# Editing a nanobody against a helix-turn-helix protein

The target was a helix-turn-helix domain-containing protein from Eubacteriales.

Target sequence: MNSTIIGDRIRELRTSAGMSGRQLAEAADVSPSFISDLEKNKSNPTINTIDRICSALGITLADFFAPAGAGQDPLPPDLRRLLESARNLDPDELTTVQHLLDILNRHKS

Starting nanobody, numbered sequentially along the chain: QVQLVEYGGGSVQAGGYLRLSCVASGSISSFSIAGWYRQAPGKERELVASITSGGITVYADSVKGRFTISRDNAKNTVYLQMNSLKPEDTAVYYCAAINLYGRIAAYWGQGTQVTVSS

In silico complex, binder last:
Amino acid sequence: MNSTIIGDRIRELRTSAGMSGRQLAEAADVSPSFISDLEKNKSNPTINTIDRICSALGITLADFFAPAGAGQDPLPPDLRRLLESARNLDPDELTTVQHLLDILNRHKS
Amino acid sequence: QVQLVEYGGGSVQAGGYLRLSCVASGSISSFSIAGWYRQAPGKERELVASITSGGITVYADSVKGRFTISRDNAKNTVYLQMNSLKPEDTAVYYCAAINLYGRIAAYWGQGTQVTVSS
């Protein structure tokens, strides 16, 4: 999942909850500028940071990465577990996992 | 689907207190967020206080230290204790239960009027 998708999803969830960026930042224990940059797709957060944001929104990490239900299959359970186990990955490591998922999705048949 | 009913609104003098209750027809703990929103005449609806399924709370800056949100899952009820009330707290207060996973959906009560006289 690239930074554009992550930022857009966070903005959608936050605004659906009626939260300001400052309110989400406080609840997730990050700076308001970090939320602003993330929603403008100017950074790639770690999985642990995404997990904190999810907790502040009352959802799980799996819920956050699940498709919106519009035309895509959810991740297989093993891949979902892989994402959960990768909570400490740095941004470069996360990018590698995203590429692996892209490759697997392209070769399904 | 869930129905939400607000109780506890009314009129009070500045400096007073009120306790709002929101009773849900279903499990309130199954929602990502349960909370209180308010709308004063001529203003947009704003978040007052919310609590996640995991217990994380958010407060508007204008109410921090004066308002407290809490939840009783056994009673499917969310409370808002409002202390040190000010005239600018005058608004219709709405309870909401919000899912932020799958199909995003919000369920709202009909609202209860809170009026604070100076």
């Amino acid at each position: 999942m690239n930074s554009t998708i992550i930022g857009d999803r966070i903005r959608e969830l936050r605004t659906s909850a009626g939260m300001s960026g400052r309110q989400l930042a406080e609840a997730a224990d990050v700076s308001p500028s970090f939320i602003s940059d993330l929603e403008k797709n100017k950074s790639n957060p770690t999985i642990n940071t995404i997990d904190r944001i999810c907790s502040a929104l009352g959802i799980t990490l799996a819920d956050f990465f699940a498709p919106a239900g519009a035309g895509q299959d959810p991740l297989p359970p093993d891949l979902r577990r892989l994402l959960e186990s990768a909570r400490n990955l740095d941004p470069d490591e996360l990018t590698t996992v995203q590429h692996l998922l892209d490759i697997l999705n392209r070769h399904k048949s | 689907q869930v129905q939400l009913v607000e109780y506890g609104g009314g009129s009070v003098q500045a400096g007073g207190y009120l306790r709002l209750s929101c009773v849900a027809s279903g499990s309130i703990s199954s929602f990502s967020i349960a909370g209180w929103y308010r709308q004063a005449p001529g203003k947009e609806r704003e978040l007052v206080a919310s609590i996640t399924s995991g217990g994380i709370t958010v407060y508007a800056d204008s109410v921090k230290g004066r308002f407290t949100i809490s939840r009783d899952n056994a009673k499917n009820t969310v409370y808002l204790q409002m202390n040190s009330l000010k005239p600018e707290d005058t608004a219709v207060y709405y309870c909401a239960a919000i899912n932020l996973y799958g199909r995003i959906a919000a369920y709202w009560g009909q609202g209860t009027q809170v009026t604070v006289s100076s």

All structures and changes in binding came from computation, and none from experiment.

Step 1. Ser32His + Thr52Leu + Tyr59Gln ranked far worse than the starting design. The nanobody's Ser32 in CDR1 and Thr52 in CDR2 had both rested against Gly58 in a target loop, while Tyr59 only grazed target Gln23. The variant could not be placed reliably. Larger side chains may have crowded the loop, although no edit was tested alone.

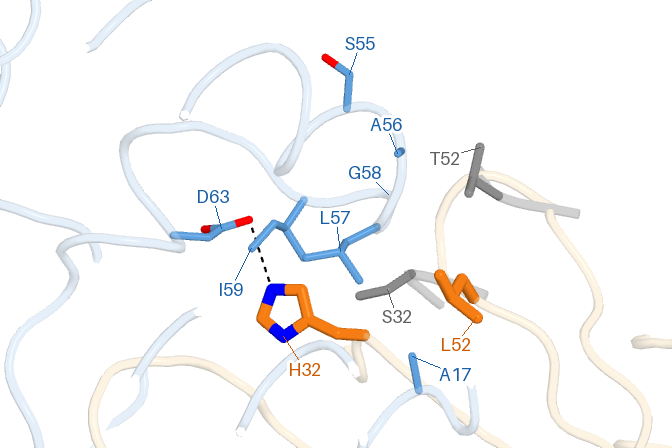
Ser32His + Thr52Leu near target Leu57, Gly58 and Ile59, with old side chains gray, new ones orange and target residues blue. Only one of the repeated predictions is pictured each time, with dashes for its possible hydrogen bonds; the text counts only contacts that most of the models share.

Step 2. Tyr101Arg, in CDR3, was predicted to be advantageous and gave the current lead. Arginine lay against target Ile59 and Asp63, just as tyrosine had, and contact with target Ser16 passed from the nanobody's Leu100 to its Ile104. A positive charge beside the acidic Asp63 was a plausible reason for the gain.

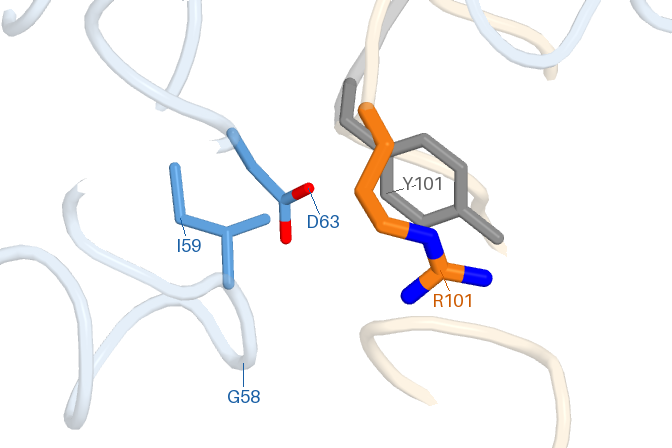
Tyr101Arg beside target Gly58, Ile59 and Asp63.

Step 3. Thr52Ser + Gly54Arg + Gly102Arg came out ahead in the prediction, and all three edits were kept. In CDR2, position 52 traded packing against target Gly58 for a hydrogen bond to the backbone of Ser55, in a target helix. Arg54 met that same serine and hydrogen-bonded to it, where glycine had made no lasting contact. The nanobody's Ser53 also gained a bond to the Gly58 backbone, whereas Arg102 merely brushed target Gly69. The new hydrogen bonds probably helped, but the credit could not be divided.

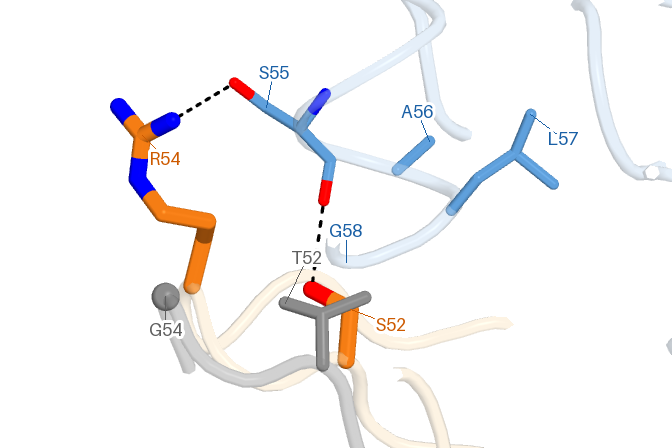
Thr52Ser + Gly54Arg beside target Ser55 through Gly58.

Step 4. Ala105Thr ranked worse than the current lead and was dropped. Neither residue at this CDR3 position held a contact with the target, so the interface offered no explanation.

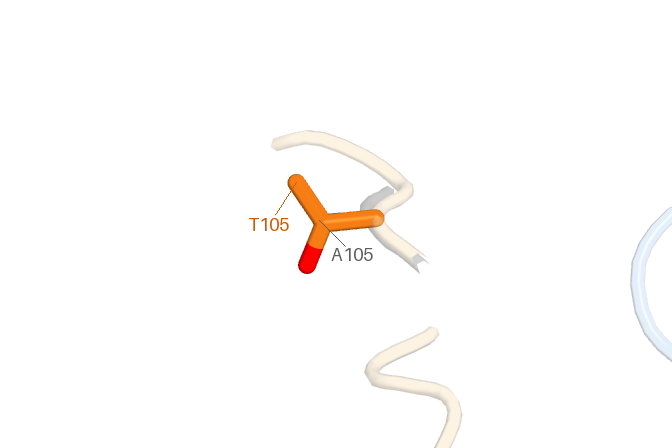
Ala105Thr, with no target residue close enough to draw.

Step 5. Ser52Thr + Arg54Asn + Thr57Ile was predicted to be harmful. Positions 52 and 54 both lost their hydrogen bonds to target Ser55, and position 57 lost a faint touch on target Ala27. Elsewhere in the nanobody, Ser32 gave up a bond to the target's Gly58 backbone and Leu47 left target Gly18, though Ile98 gained contact with target Ala17. The loss of hydrogen bonds seemed the likeliest cause.

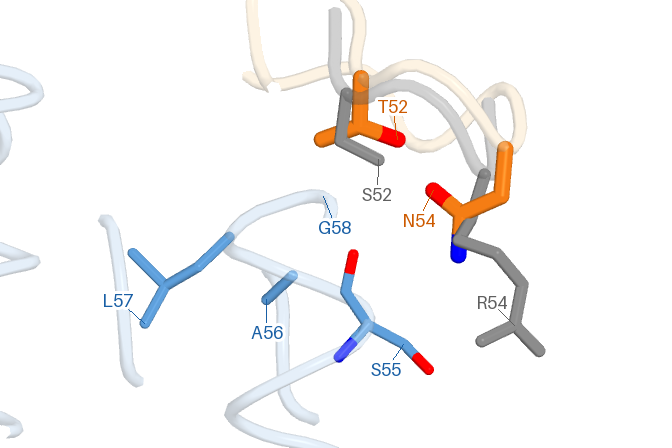
Ser52Thr + Arg54Asn near target Ser55 through Gly58.

Step 6. With Ser52Gln + Val58Phe + Arg102Ile, the nanobody was expected to be a much weaker binder. Its Ser52 had bonded to the backbone of target Ser55, and its Val58 had fitted against target Met19 and Gln23. No dependable complex emerged, perhaps because those two sites lacked room for larger residues.

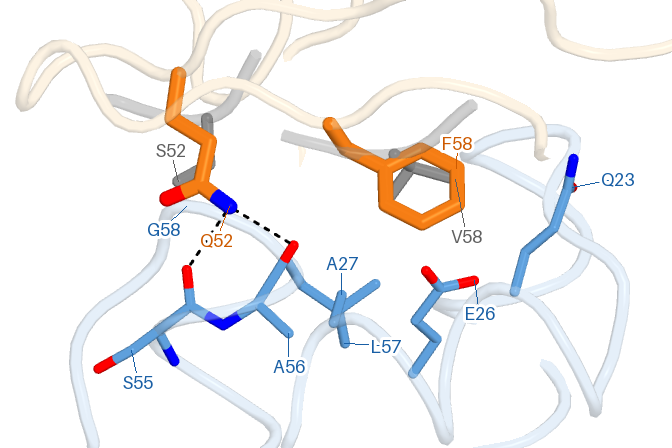
Ser52Gln + Val58Phe with target Gln23, Ala27 and Ser55.

Step 7. Arg101Gly came out far behind in the prediction. In the current lead, Arg101 formed a salt bridge with target Asp63 and a hydrogen bond to the target's Gly58 backbone. Glycine kept neither, the nanobody shifted, and its Leu47 lost touch with target Gly18. This suggested that the long side chain helped to hold the whole nanobody in position.

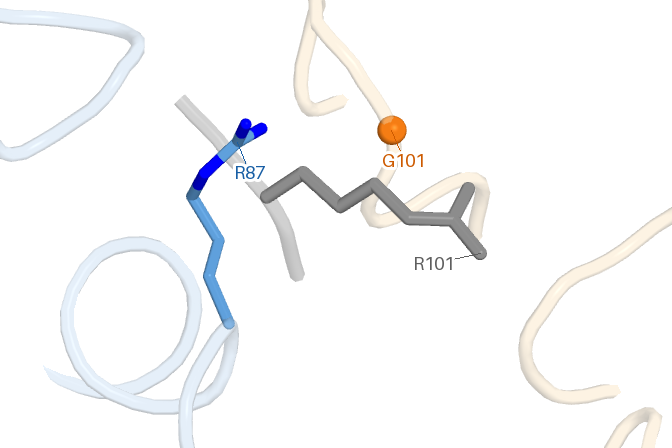
Arg101Gly, drawn with target Arg87.

Step 8. Thr57Leu was predicted to be harmless, ranking about level with the current lead, and was not adopted here. Both side chains only skimmed target Ala27, which probably left little to gain or lose.

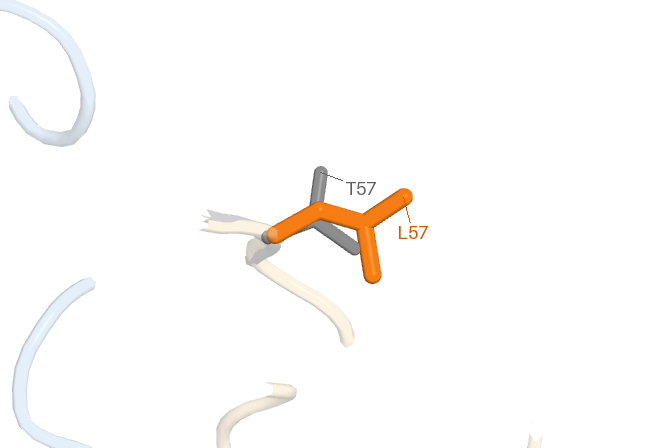
Thr57Leu, with no target residue in drawing range.

Step 9. Ser32Arg ranked far worse. The small serine had sat against target Gly58 and hydrogen-bonded to its backbone, whereas the arginine variant found no convincing binding position. Glycine lets a partner come very close to the main chain, and arginine probably could not fit at that distance.

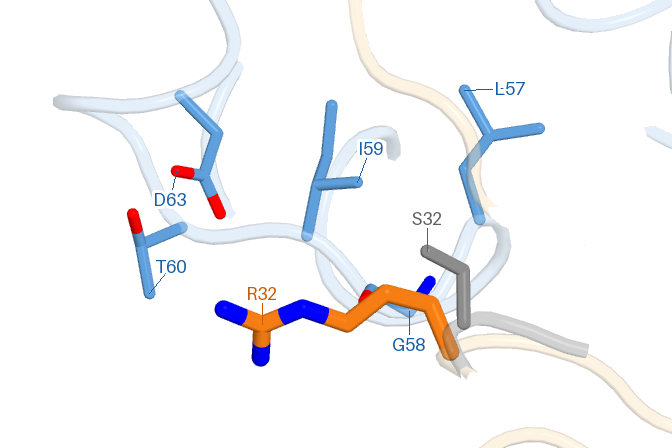
Ser32Arg near target Gly58, Ile59 and Asp63.

Step 10. Ala34Leu + Gly55Asp + Thr57Leu was predicted to be helpful, and this variant became the current lead. Nanobody positions 34 and 55 had no persistent target contact before or after, and position 57 still just grazed target Ala27. Since Thr57Leu alone had been neutral, the gain presumably involved the other edits or the combination. The contacts did not account for it.

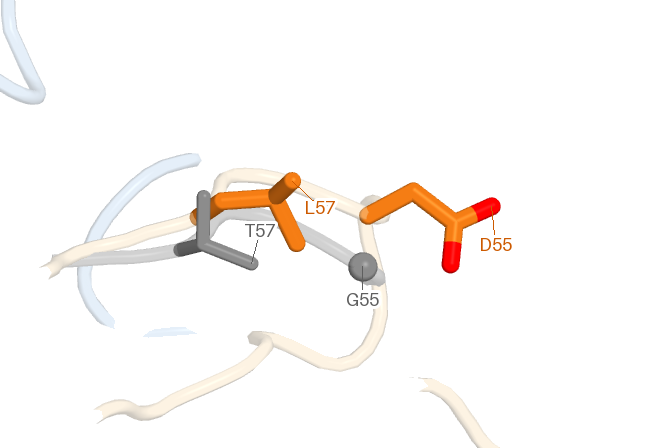
Gly55Asp + Thr57Leu, with no target residue near enough to show.

Step 11. Ser32Thr was predicted to be severely damaging. Threonine still touched target Gly58 and also reached Ile59, but its hydrogen bond moved from the backbone of Gly58 to that of target Leu57. A new salt bridge between the nanobody's Arg54 and target Asp51 did not compensate. Even one extra methyl group apparently upset the fit at this loop.

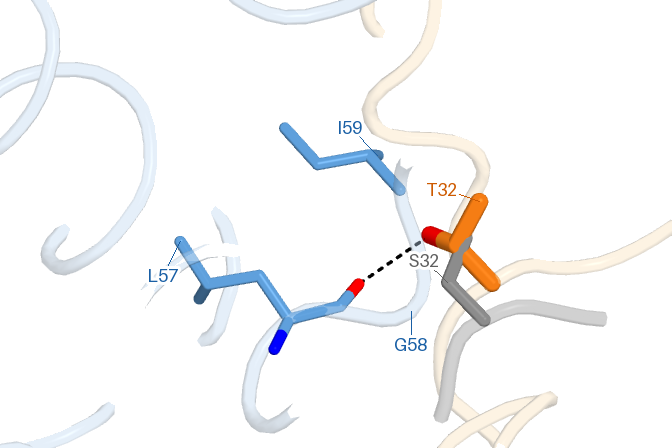
Ser32Thr against target Leu57, Gly58 and Ile59.

Step 12. Leu57Phe + Ile98Thr + Arg101Tyr came out behind in the prediction. Tyr101 preserved the packing against target Ile59 and Asp63 but could not form the salt bridge. Thr98 lacked isoleucine's contact with target Ala17, and Phe57 lost the light touch on target Ala27, while the nanobody's Leu100 regained target Ser16. The result agreed with the earlier preference for arginine at 101, though the other edits may have contributed.

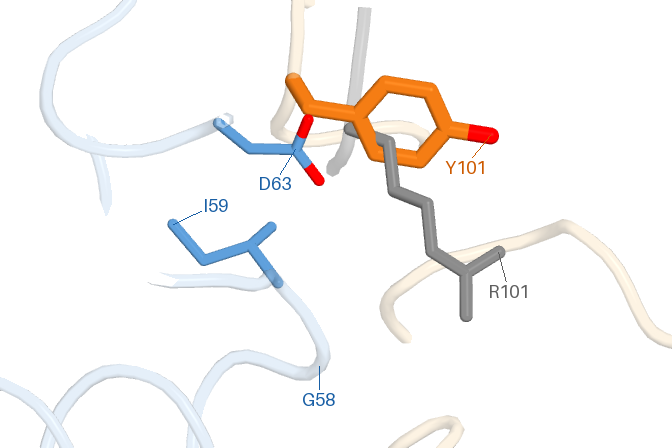
Arg101Tyr beside target Gly58, Ile59 and Asp63.

Step 13. Ser52Ala was expected to give a weaker binder. Without the hydroxyl, the hydrogen bond to the backbone of target Ser55 disappeared, leaving only glancing contacts from Ser55 to Gly58. This single edit suggested that serine's value lay in its hydrogen bond and that smallness alone was not enough.

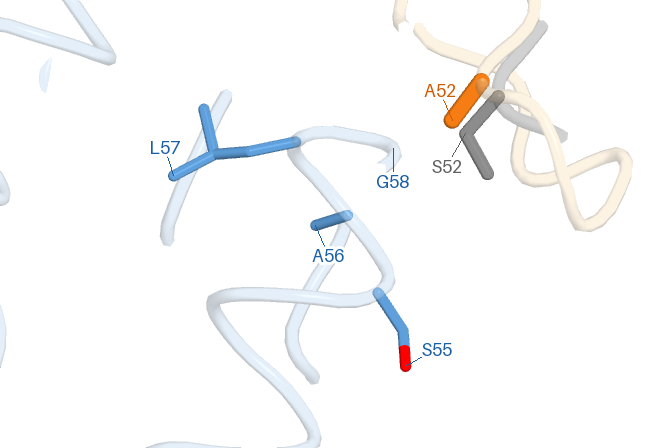
Ser52Ala next to target Ser55 through Gly58.

Step 14. Ser32Glu + Tyr59Thr + Leu100Arg ranked far below the current lead. No trustworthy placement was found. Glutamate replaced the serine bonded to target Gly58, and arginine replaced a leucine lying against the target's hydrophobic Leu13 and Leu57. Either charge could have been unwelcome, whereas Tyr59 had made only marginal contact with target Gln23.

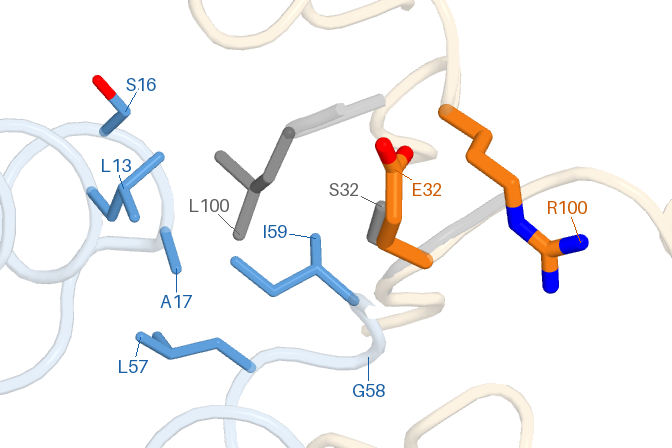
Ser32Glu + Leu100Arg near target Leu13, Leu57 and Gly58.

Step 15. Ser53Asp was predicted to be very harmful. Aspartate stayed against target Gly58 but lost serine's hydrogen bond to its backbone, and a new bond from the nanobody's Arg54 to the backbone of target Ile59 did not offset this. A charged aspartate side chain cannot donate a hydrogen bond, so it was probably a poor partner for the loop's carbonyl oxygens.

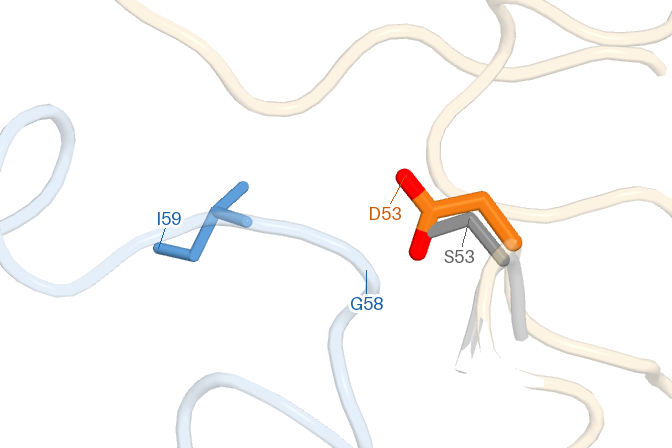
Ser53Asp beside target Gly58 and Ile59.

Step 16. Ser32Ala + Ile56Trp + Leu100Ile fell far behind in the prediction. The complex was too uncertain to show new contacts. Alanine removed the hydroxyl that had bonded to target Gly58, tryptophan added bulk where Ile56 had nestled among target Ala27, Ser55 and Ala56, and isoleucine reshaped the side chain facing target Leu13 and Leu57. Any of these could have mattered.

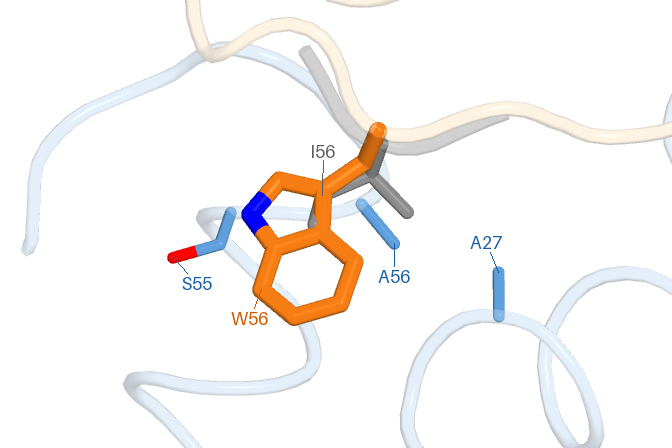
Ile56Trp among target Ala27, Ser55 and Ala56.

Step 17. A much weaker binder was expected from Ser52Ala + Leu100Ile + Ile104Phe. The nanobody's Ile104 had lain along the target helix at Glu12, Leu13 and Ser16, sharing Leu13 with Leu100, but the variant had no reliable arrangement on the target. Ser52Ala alone had cost less, so the altered hydrophobic shapes in CDR3 probably added to the loss.

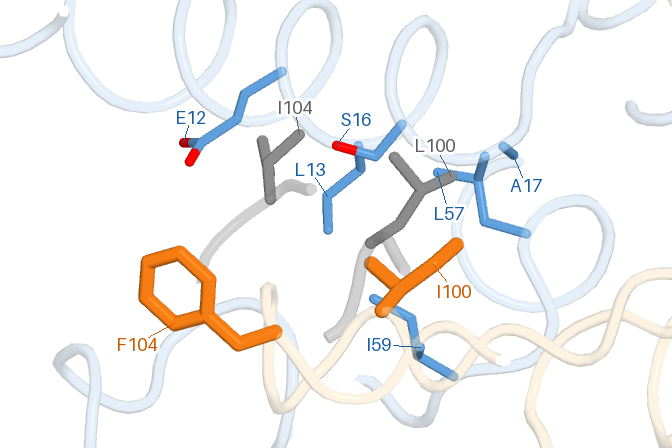
Leu100Ile + Ile104Phe near target Glu12, Leu13, Ser16 and Leu57.

Step 18. Arg103Glu was predicted to be tolerated, with essentially no change in rank, and the current lead stayed. Arginine had only brushed target Gly71 and Gln72, and glutamate made no regular contact. Reversing the charge seemed to matter little at this edge of the interface.

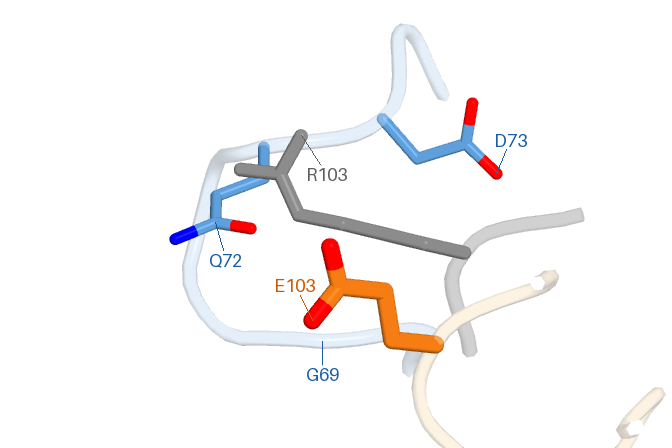
Arg103Glu with target Gly69, Gln72 and Asp73.

Step 19. Tyr59Phe + Leu100Ile + Arg101Val ranked far worse. Phe59 still grazed target Gln23, and Ile100 kept target Leu13 and Leu57 while adding Ile59. Val101 retained its packing but lost the salt bridge to target Asp63. The nanobody also lost Ser32's bond to target Gly58 and Leu47's contact with target Met19, although Arg54 paired with target Asp51. Hydrophobic packing apparently could not replace the lost polar contacts.

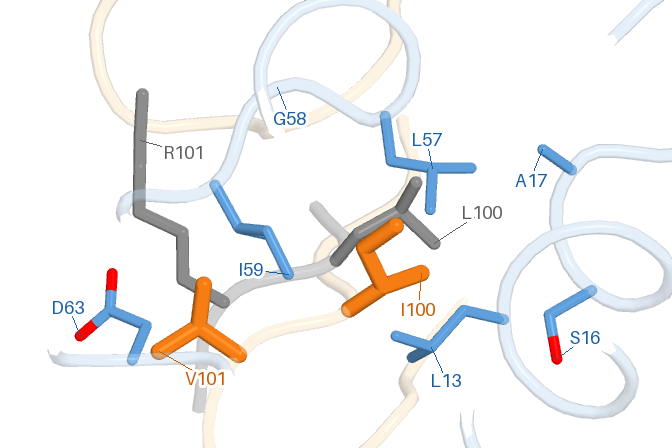
Leu100Ile + Arg101Val near target Leu13, Leu57, Ile59 and Asp63.

The best design overall came from step 10 and ranked far better than the start, with a confidently predicted interface. It carried Ala34Leu + Thr52Ser + Gly54Arg + Gly55Asp + Thr57Leu + Tyr101Arg + Gly102Arg.

Final sequence: QVQLVEYGGGSVQAGGYLRLSCVASGSISSFSILGWYRQAPGKERELVASISSRDILVYADSVKGRFTISRDNAKNTVYLQMNSLKPEDTAVYYCAAINLRRRIAAYWGQGTQVTVSS

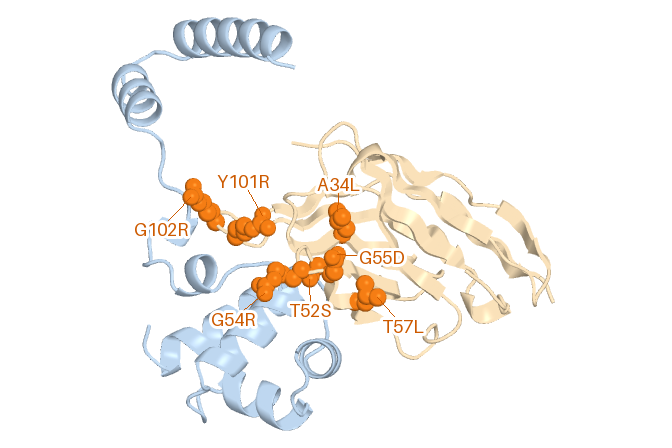
The whole final complex, with the target pale blue, the nanobody pale orange and side chains that differ from the start as orange spheres.

The predictions favored, above all, small hydrogen-bonding side chains against the target backbone from Ser55 to Gly58. Serines at nanobody positions 32, 52 and 53 filled that role, and a single replacement at each ranked worse. Arginine was preferred at 101, opposite target Asp63. Arg54 added a bond to target Ser55, though its own contribution was never isolated.

Around these polar contacts, the best design kept aliphatic side chains: Ile33, Ile98, Leu100 and Ile104 over the target patch around Leu13, Ala17 and Leu57, Ile56 by target Ala27 and Ala56, and Leu47 and Val58 by target Met19. Evidence for changing any of them came only from combined edits. The framework's Tyr37 bond to target Ala17 and Lys64 salt bridge to target Glu26 went untested, while nanobody positions 57 and 103 allowed some variation. The predictions favored avoiding extra bulk at 32, loss of the hydroxyl at 52, an acid at 53 and loss of the positive side chain at 101.